The surface this antibody Fv covered on its target, an Smr domain-containing protein from Alphaproteobacteria, ran from the N-terminus across several strands to a helix and a proline-rich loop. The structures were generated by a model, and every effect on binding was predicted from them rather than measured.

Target sequence: MDVSQVFDLNGKGAVEALALVEAALQEQRRDEEVKLWFKFDPPQPGGGETLFQPVGRRLRDAIKHGHAVRAMPAQGGGWIVRLAAKVR

Starting Fv: VH: EVKLDETGGGLVQPGRPMKLSCVASGFNLRNFRINWVRQSPEKGLEWVAQIIFFGDSTETYYSDSVKGRFTISRDDSKSSVYLQMNNLRVEDMGIYYCTGFQKYLDYWGQGTSVTVSS VL: DVVMTQTPLSLPVSLGDQASISCRSSQSLLSSLGFNNLRWYLQKPGQSPKVLIYKASNRASGVPDRFSGSGSGTDFTLKISRVEAEDLGVYFCSQDLDDHETFGGGTKLEIK

Modelled complex:
Amino acid sequence: MDVSQVFDLNGKGAVEALALVEAALQEQRRDEEVKLWFKFDPPQPGGGETLFQPVGRRLRDAIKHGHAVRAMPAQGGGWIVRLAAKVR
Amino acid sequence: EVKLDETGGGLVQPGRPMKLSCVASGFNLRNFRINWVRQSPEKGLEWVAQIIFFGDSTETYYSDSVKGRFTISRDDSKSSVYLQMNNLRVEDMGIYYCTGFQKYLDYWGQGTSVTVSS
Amino acid sequence: DVVMTQTPLSLPVSLGDQASISCRSSQSLLSSLGFNNLRWYLQKPGQSPKVLIYKASNRASGVPDRFSGSGSGTDFTLKISRVEAEDLGVYFCSQDLDDHETFGGGTKLEIK
């Protein structure tokens, strides 16, 4: 399974970033699982919170509610999420 | 400097437990995907377990060969990840590495040796 | 799991020779974004593996330019243009397609 869409969140505050994440999670009519990349620079090693934690928390909730199958830190920064198949 | 240090290996009899530790320095564990990978002459490098941090919660994953016997966990106050290995088998013997990555670069500890023998 | 197959298993060389190691994956490692999810590692005796190449062709920081990676999809090659003593050890390829790493069986680069 390959990344179907990239959402570049660099330069966005947490409120705007989470709104884009929410829209991406809620929208999609799809017959099969899709993989999304919420792209942003990773935090510095040993550094504090950026978008990584709040986006991660939202994606974990998506897993708990069956909307996402899996989420993981992206190699290129941010999060990769695999969304469950959804029928309208 | 980013560093991962494994401890806890040694000699253990088949059927017995052992707990490995991985201490991270220069890392915020909450920003990483952490794995245990083991190496043996017979099977080479083999992924064992993974923990992914979602703020204060986690998701854990295991290879089929260890599922139900091994448990990966964390202690954020000690900047540590653990691998609890129960009911060890001769096939589990090898050097165990703690690994993480950020921005396509992998970080590996020095490894800790696990010998499973009667 | 994605199976990684390396050849050769052992590669005897003389210092100064060119060396070439092949890695093949059971699935395409090419993303729709145009990069390949393939890494090369060197493990020197008594040490843990260290990344040499990521995204199939990008050298990690501090890796000499005599190391080059190429290939795409399922077939990849690591080349060492002039082998030095510090290059001896076991080379591994690996993939990580958004789950966990799987590794090739290794290629031992040694003096003949």
């Amino acid at each position: 399974m390959d990344v179907s869409q990239v959402f570049d969140l660099n330069g966005k505050g947490a409120v705007e970033a989470l709104a884009l994440v929410e829209a991406a999670l809620q929208e999609q009519r799809r017959d099969e699982e899709v993989k999304l990349w919420f792209k942003f620079d990773p935090p510095q090693p040993g550094g504090g919170e950026t978008l990584f934690q709040p986006v991660g928390r939202r994606l974990r909730d998506a897993i708990k509610h069956g909307h996402a199958v899996r989420a993981m830190p992206a190699q290129g920064g941010g999060w990769i999420v695999r969304l469950a198949a959804k029928v309208r | 400097e980013v560093k991962l240090d494994e401890t806890g290996g040694g000699l253990v009899q088949p059927g017995r437990p052992m707990k490995l530790s991985c201490v991270a320095s220069g890392f915020n564990l909450r920003n990483f995907r952490i794995n245990w990978v083991r190496q043996s002459p017979e099977k080479g490098l083999e992924w064992v377990a993974q923990i992914i941090f979602f703020g204060d919660s986690t998701e854990t994953y295991y290879s089929d060969s260890v599922k139900g016997r091994f448990t990966i966990s964390r202690d954020d106050s000690k900047s540590s990840v653990y691998l609890q290995m129960n009911n060890l088998r001769v096939e589990d013997m090898g050097i165990y590495y703690c690994t993480g990555f950020q921005k396509y670069l992998d970080y590996w500890g020095q490894g800790t040796s696990v010998t499973v023998s009667s | 799991d994605v199976v990684m197959t390396q050849t050769p298993l052992s590669l005897p060389v003389s210092l100064g020779d060119q060396a070439s190691i092949s890695c093949r994956s059971s699935q395409s490692l090419l993303s729709s974004l145009g990069f390949n999810n393939l890494r090369w590692y060197l493990q020197k005796p008594g040490q843990s593996p260290k990344v040499l190449i990521y995204k199939a062709s990008n050298r990690a920081s501090g890796v000499p330019d005599r190391f080059s990676g190429s290939g795409s999809g399922t077939d990849f090659t690591l080349k060492i243009s002039r082998v030095e003593a510090e290059d001896l050890g076991v080379y591994f390829c690996s993939q990580d397609l958004d789950d966990h790493e799987t590794f090739g069986g290794g290629t031992k680069l040694e003096i003949k």

Binder residues carry H: for the heavy chain or L: for the light chain, numbered sequentially along each rather than by an antibody scheme. Unprefixed residues are the target's. At the start, CDR-H2 lay over the helix and neighbouring strands, CDR-H3 reached P42 and Q75, and the light chain covered D2, K35 and W37.

## Variant 1

With H:G26R, H:G55P and L:S32T, the modelled complex seemed more loosely bound than the starting design.

The arginine found no stable partner, while the proline settled against Q53 and R57. L:S32 had hydrogen-bonded to D2 through both its backbone and its side chain. Threonine kept the backbone bond and a bond to the V3 backbone, but its side chain merely rested against D2. Elsewhere, new polar contacts formed with R57 and R60, while H:F54 lost I63 and L:D96 lost Q75. The missing D2 bond may have mattered, though no edit was isolated.

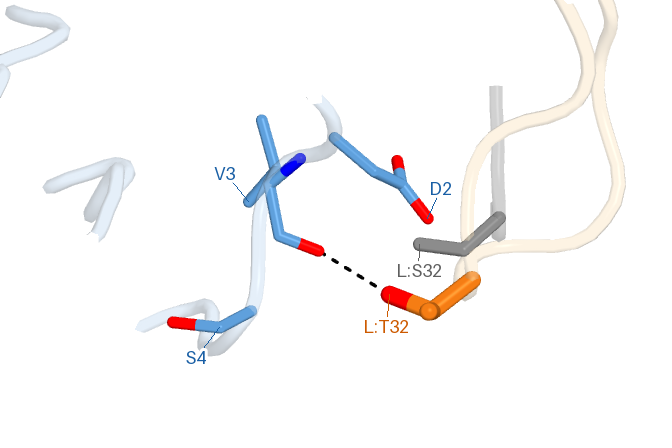
L:S32T beside D2, V3 and S4, with the old side chain in gray, the new one in orange and target residues in blue. Each close-up shows one of several predicted models, with close polar atoms joined by dashes; some don't hold up in repeat predictions, and the text doesn't count them.

## Variant 2

With H:N28T, H:G55Q and L:D96L applied, predicted binding was sharply reduced.

The model could not place this variant reliably, so there were no new contacts to read. Previously, H:N28 had only brushed G46 and G47, H:G55 had grazed Q53 and R57, and the L:D96 backbone had hydrogen-bonded to Q75. Replacing a flexible glycine or a polar aspartate could have reshaped either loop, but the cause remained open.

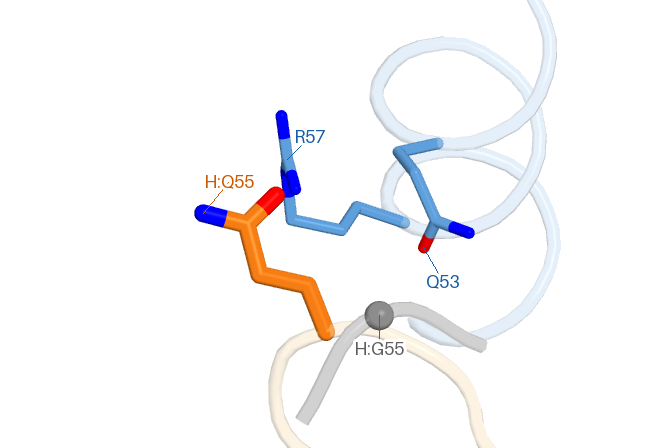
H:G55Q near Q53 and R57, laid onto the earlier design's pose.

## Variant 3

After H:G55F, H:Y104G and L:S32I, predicted affinity for the target was much lower.

Again, no trustworthy arrangement emerged. H:Y104 had lain against Q75 and G76 with a backbone-to-backbone hydrogen bond to Q75. Glycine removed the ring and may have loosened that backbone. Isoleucine lacked the hydroxyl L:S32 had offered D2, and phenylalanine added bulk beside the helix. Any of these could have contributed.

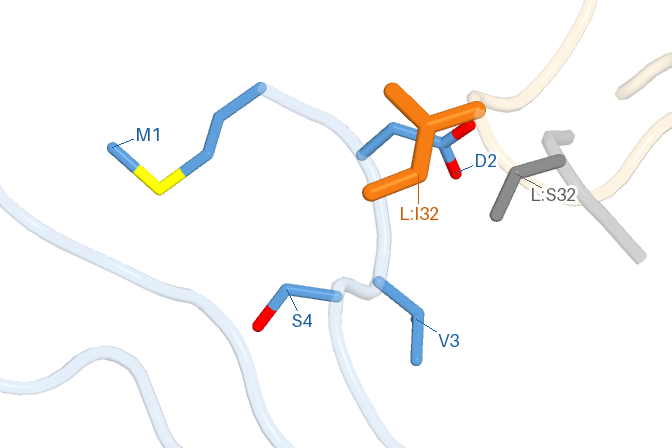
L:S32I beside M1, D2, V3 and S4, laid onto the earlier design's pose.

## Variant 4

My reading of the prediction was that L:S32M greatly weakened binding.

This edit alone left the model without a dependable docking position. Serine had hydrogen-bonded to D2 and the V3 backbone, and methionine's long, nonpolar side chain was a poor stand-in. Together with the threonine and isoleucine variants, this suggested that the target's N-terminus suited a very small hydrogen-bond donor here.

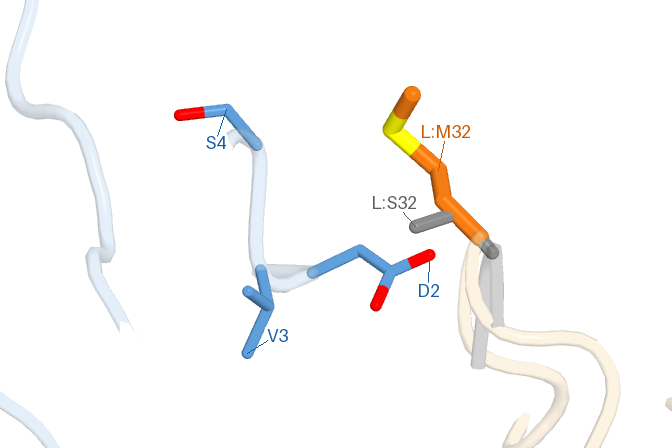
L:S32M next to D2, V3 and S4.

## Variant 5

Introduced into the starting design, H:N31W, H:S57E and H:K103N produced a predicted gain in binding.

H:N31 had touched only P43, whereas tryptophan spread across P43, Q44, P45 and F52. Broad aromatic rings tend to sit well on prolines and phenylalanines. H:S57 had hardly reached R60, but glutamate formed salt bridges with R60 and K64 on the helix. H:N103 gave up the lysine's salt bridge to D41 while keeping the backbone bond to Q75. The added aromatic and charged contacts plausibly outweighed that loss, and all three edits were carried forward as the current lead.

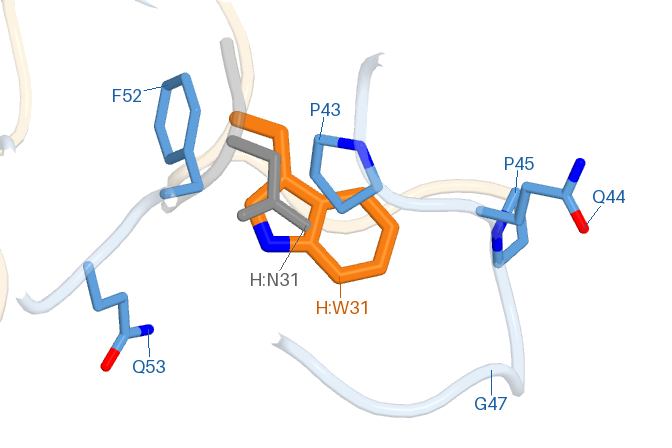
H:N31W with P43, Q44, P45 and F52 around it.

## Variant 6

With H:T58S, the modelled complex seemed more tightly bound than the current lead.

Threonine and serine alike made only glancing contact with R60, so the contacts at this CDR-H2 position did not explain the gain. Elsewhere, H:R33 acquired a hydrogen bond to the P73 backbone, perhaps through a small shift in the loops. The edit was kept.

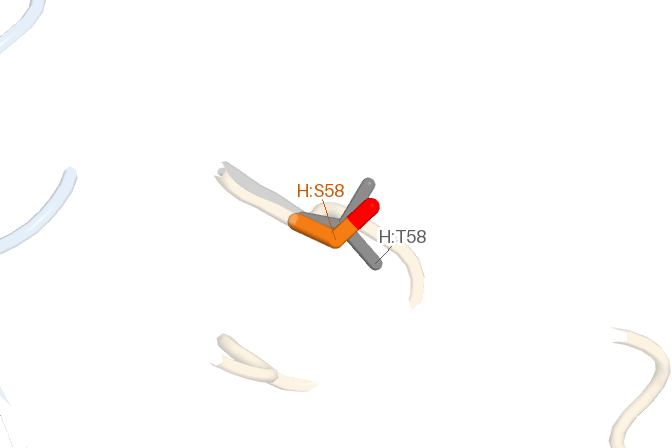
H:T58S, with no target residue close enough to be drawn.

## Variant 7

With H:W31N, H:R33A and H:E57S applied, binding was predicted to be reduced.

This undid two of the edits from variant 5. Asparagine touched F52 but no longer covered P43, Q44 and P45, and serine gave up the salt bridge to R60. H:A33 still met P73 but lost the arginine's contact with M72 and its hydrogen bond to the P73 backbone. The result fitted a useful role for the tryptophan or glutamate, without separating either from the alanine's effect.

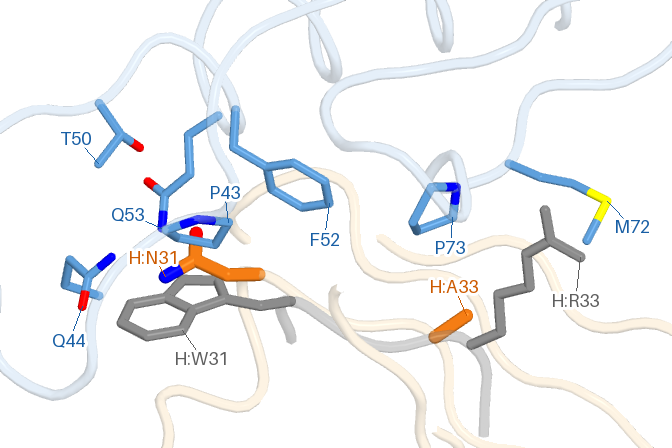
H:W31N and H:R33A, with P43, Q44, F52, M72 and P73.

## Variant 8

After H:F54E, L:N37W and L:D98Y, computed affinity dropped steeply.

The model settled on no convincing complex. H:F54 had sat between helix and strands, against G56, R60, A71 and W79. Glutamate put a charge into that largely nonpolar site, probably a poor trade even with R60 nearby. L:D98Y also removed the carboxylate that had paired with K35, and L:N37W added bulk at a position with no lasting target contact.

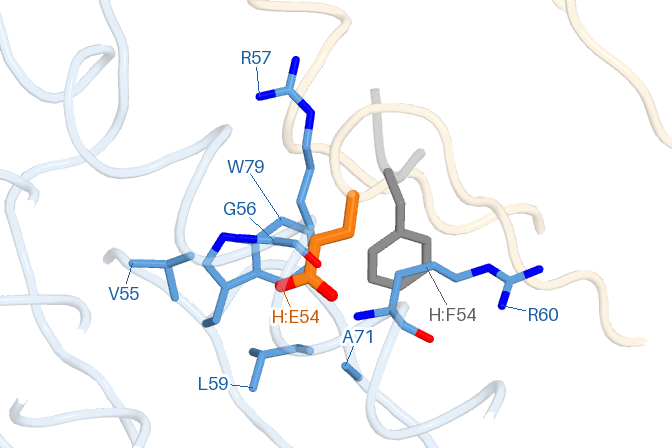
H:F54E among G56, R60, A71 and W79, laid onto the earlier design's pose.

## Variant 9

Going by the model, H:F54T, H:Y104R and L:D96L weakened binding severely.

Here too the binding position was uncertain. Threonine was probably too short to span the space from G56 to W79, and arginine replaced the ring that had rested on Q75 and G76. L:D96L, whose backbone position also faced Q75, had now appeared in two heavily penalized variants, though never alone.

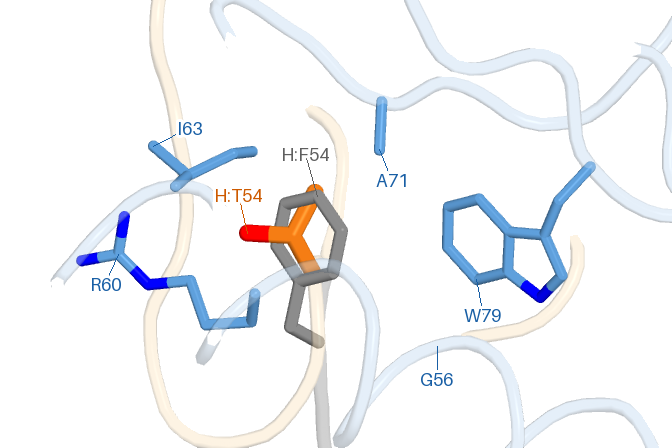
H:F54T with G56, R60, I63, A71 and W79.

## Variant 10

Introduced into the current lead, H:S58G, H:N103M and L:D98S produced a large predicted loss in binding.

H:M103 touched P42, G76 and G77, but the backbone hydrogen bond that H:N103 had made with Q75 disappeared. L:S98 lost both the K35 salt bridge and a hydrogen bond to the M1 backbone. H:G58 stayed at the fringe of R60, while H:W31 slipped off Q44 and P45. New nonpolar contacts apparently could not make up for losses spread across the interface.

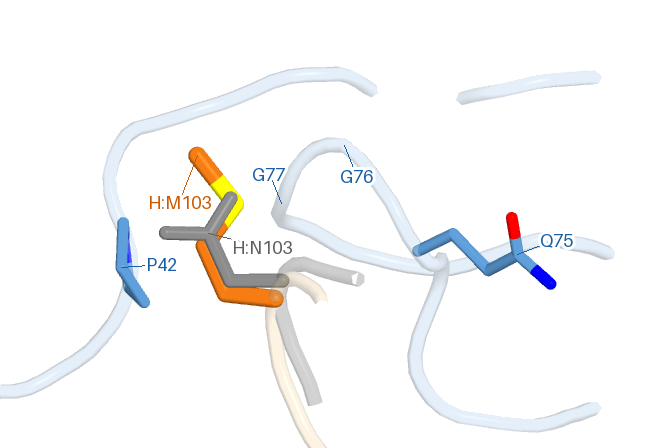
H:N103M beside P42, Q75, G76 and G77.

## Variant 11

With H:F54Y, the complex seemed more loosely bound in the model.

Tyrosine kept the contacts with G56, R60, A71 and W79 and even added a hydrogen bond to the A71 backbone, so the contacts alone did not account for the loss. Burying a hydroxyl costs it its bonds to water, and the extra atom may have crowded the site. A preference for a plain nonpolar ring would also fit the glutamate and threonine variants.

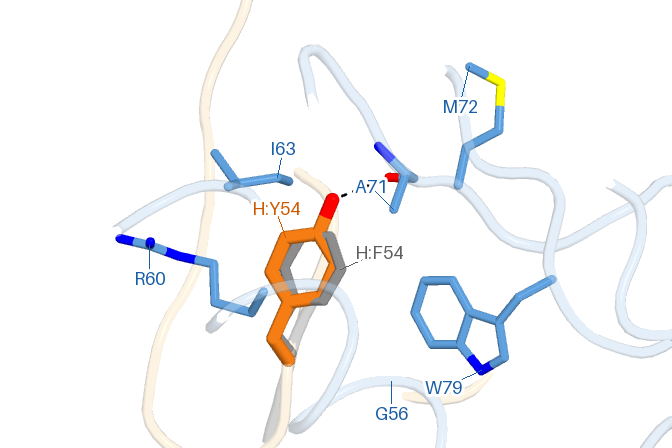
H:F54Y among G56, R60, I63, A71, M72 and W79.

## Variant 12

With H:W31D applied, predicted binding was greatly reduced.

Aspartate held on to P43 but lost Q44, P45 and F52. The effect reached CDR-H3, where both H:N103 and H:Y104 lost their backbone bonds to Q75, and H:Y104 left G76. As with asparagine, a short polar side chain seemed unable to cover this patch. The tryptophan may also have helped hold the neighbouring loop in register.

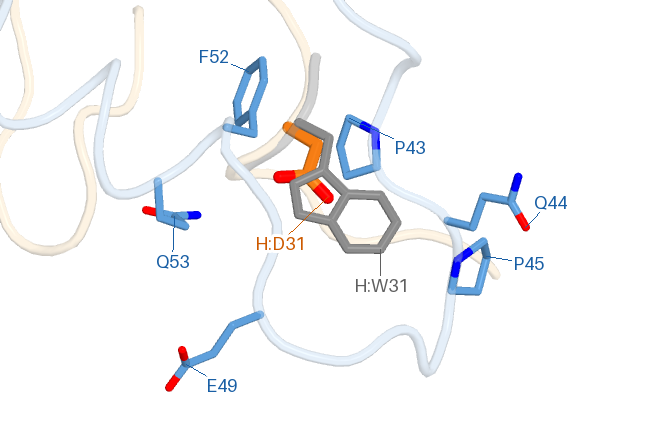
H:W31D near P43, Q44, P45, E49 and F52.

## Variant 13

After H:F101Y, predicted affinity was essentially unchanged.

Both rings only skimmed Q75, and the added hydroxyl found no hydrogen-bond partner on the target. This CDR-H3 position seemed to tolerate either residue, and the current lead stayed as it was.

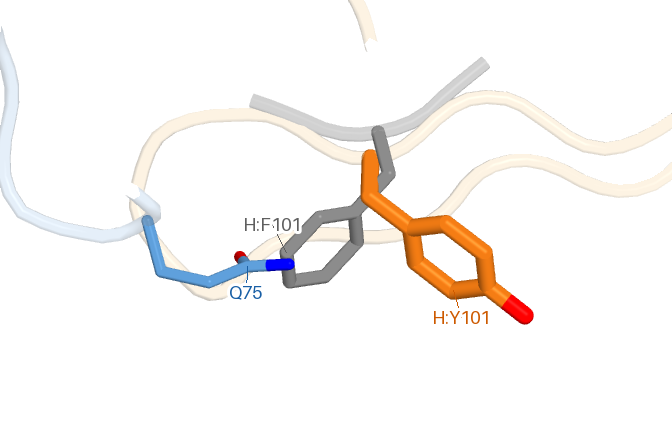
H:F101Y next to Q75.

## Variant 14

I took the prediction to mean that H:R33A, H:F101Y and L:D96T strengthened binding.

Alanine gave up most of the arginine's contact with M72 and P73, including the hydrogen bond. H:Y101 now rested properly against Q75, and L:T96 kept the backbone bond to that residue. Elsewhere, H:E59 reached I63, L:S31 hydrogen-bonded to D2 and L:L97 met M1, although L:D98 lost its K35 salt bridge.

H:F101Y had been neutral alone and H:R33A had been part of a predicted loss, so the gain may have come from L:D96T or from the combination reseating the Fv. All three were carried forward.

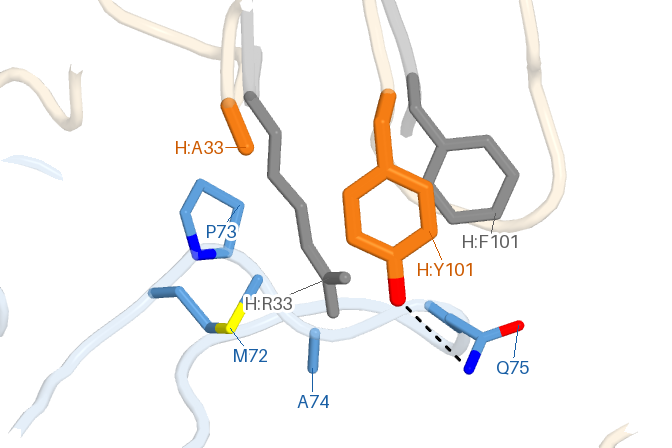
H:R33A and H:F101Y alongside M72, P73, A74 and Q75.

## Variant 15

Introduced into the current lead, L:D99L produced a predicted loss in binding.

Aspartate had formed salt bridges with R70 and R82 on the target's strands. Leucine touched both arginines and M72 but could not balance their charge, the likeliest reason for the loss. The contacts of H:E59 with I63, L:S31 with D2 and L:D98 with M1 also disappeared. The edit was dropped.

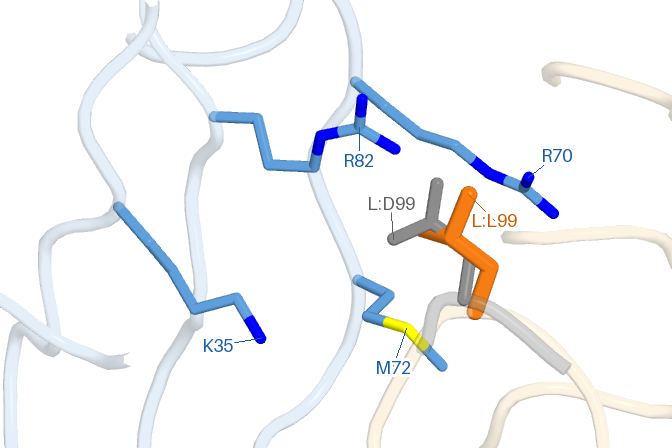
L:D99L among K35, R70, M72 and R82.

## What the predictions favored

Variant 14 was the best design overall, with a confidently modelled interface and far stronger predicted binding than the start. It carried H:N31W, H:R33A, H:S57E, H:T58S, H:F101Y, H:K103N and L:D96T.

Final Fv: VH: EVKLDETGGGLVQPGRPMKLSCVASGFNLRWFAINWVRQSPEKGLEWVAQIIFFGDESETYYSDSVKGRFTISRDDSKSSVYLQMNNLRVEDMGIYYCTGYQNYLDYWGQGTSVTVSS VL: DVVMTQTPLSLPVSLGDQASISCRSSQSLLSSLGFNNLRWYLQKPGQSPKVLIYKASNRASGVPDRFSGSGSGTDFTLKISRVEAEDLGVYFCSQTLDDHETFGGGTKLEIK

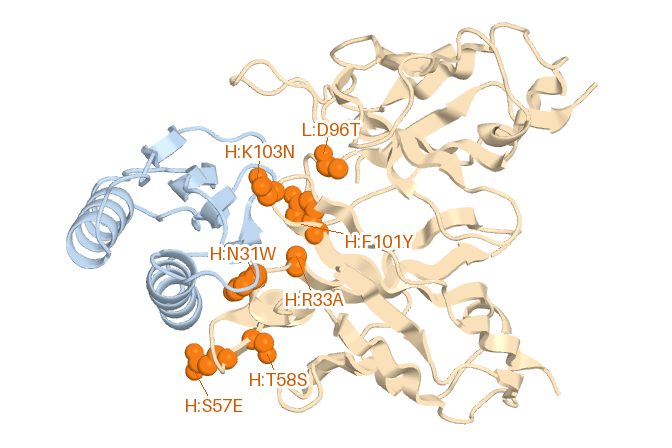
The whole final complex, with the target in pale blue, the binder in pale orange and side chains that differ from the start as orange spheres.

The predictions favored aromatic side chains on two patches: tryptophan at H:31 over P43 to P45 and F52, and phenylalanine at H:54 between G56, A71 and W79. They favored acids opposite the target's basic residues, most clearly L:D99 against R70 and R82, with H:E57 and H:E59 facing K64 and R60 in the final model. At the N-terminus they favored a small serine at L:32 for D2 and V3. Q75 was held by backbone hydrogen bonds from H:N103, H:Y104 and L:T96, and variants that lost such bonds fared worse.

The clearest things to avoid were a small acid at H:31, an added hydroxyl at H:54, a long nonpolar side chain at L:32 and a nonpolar replacement for the acid at L:99.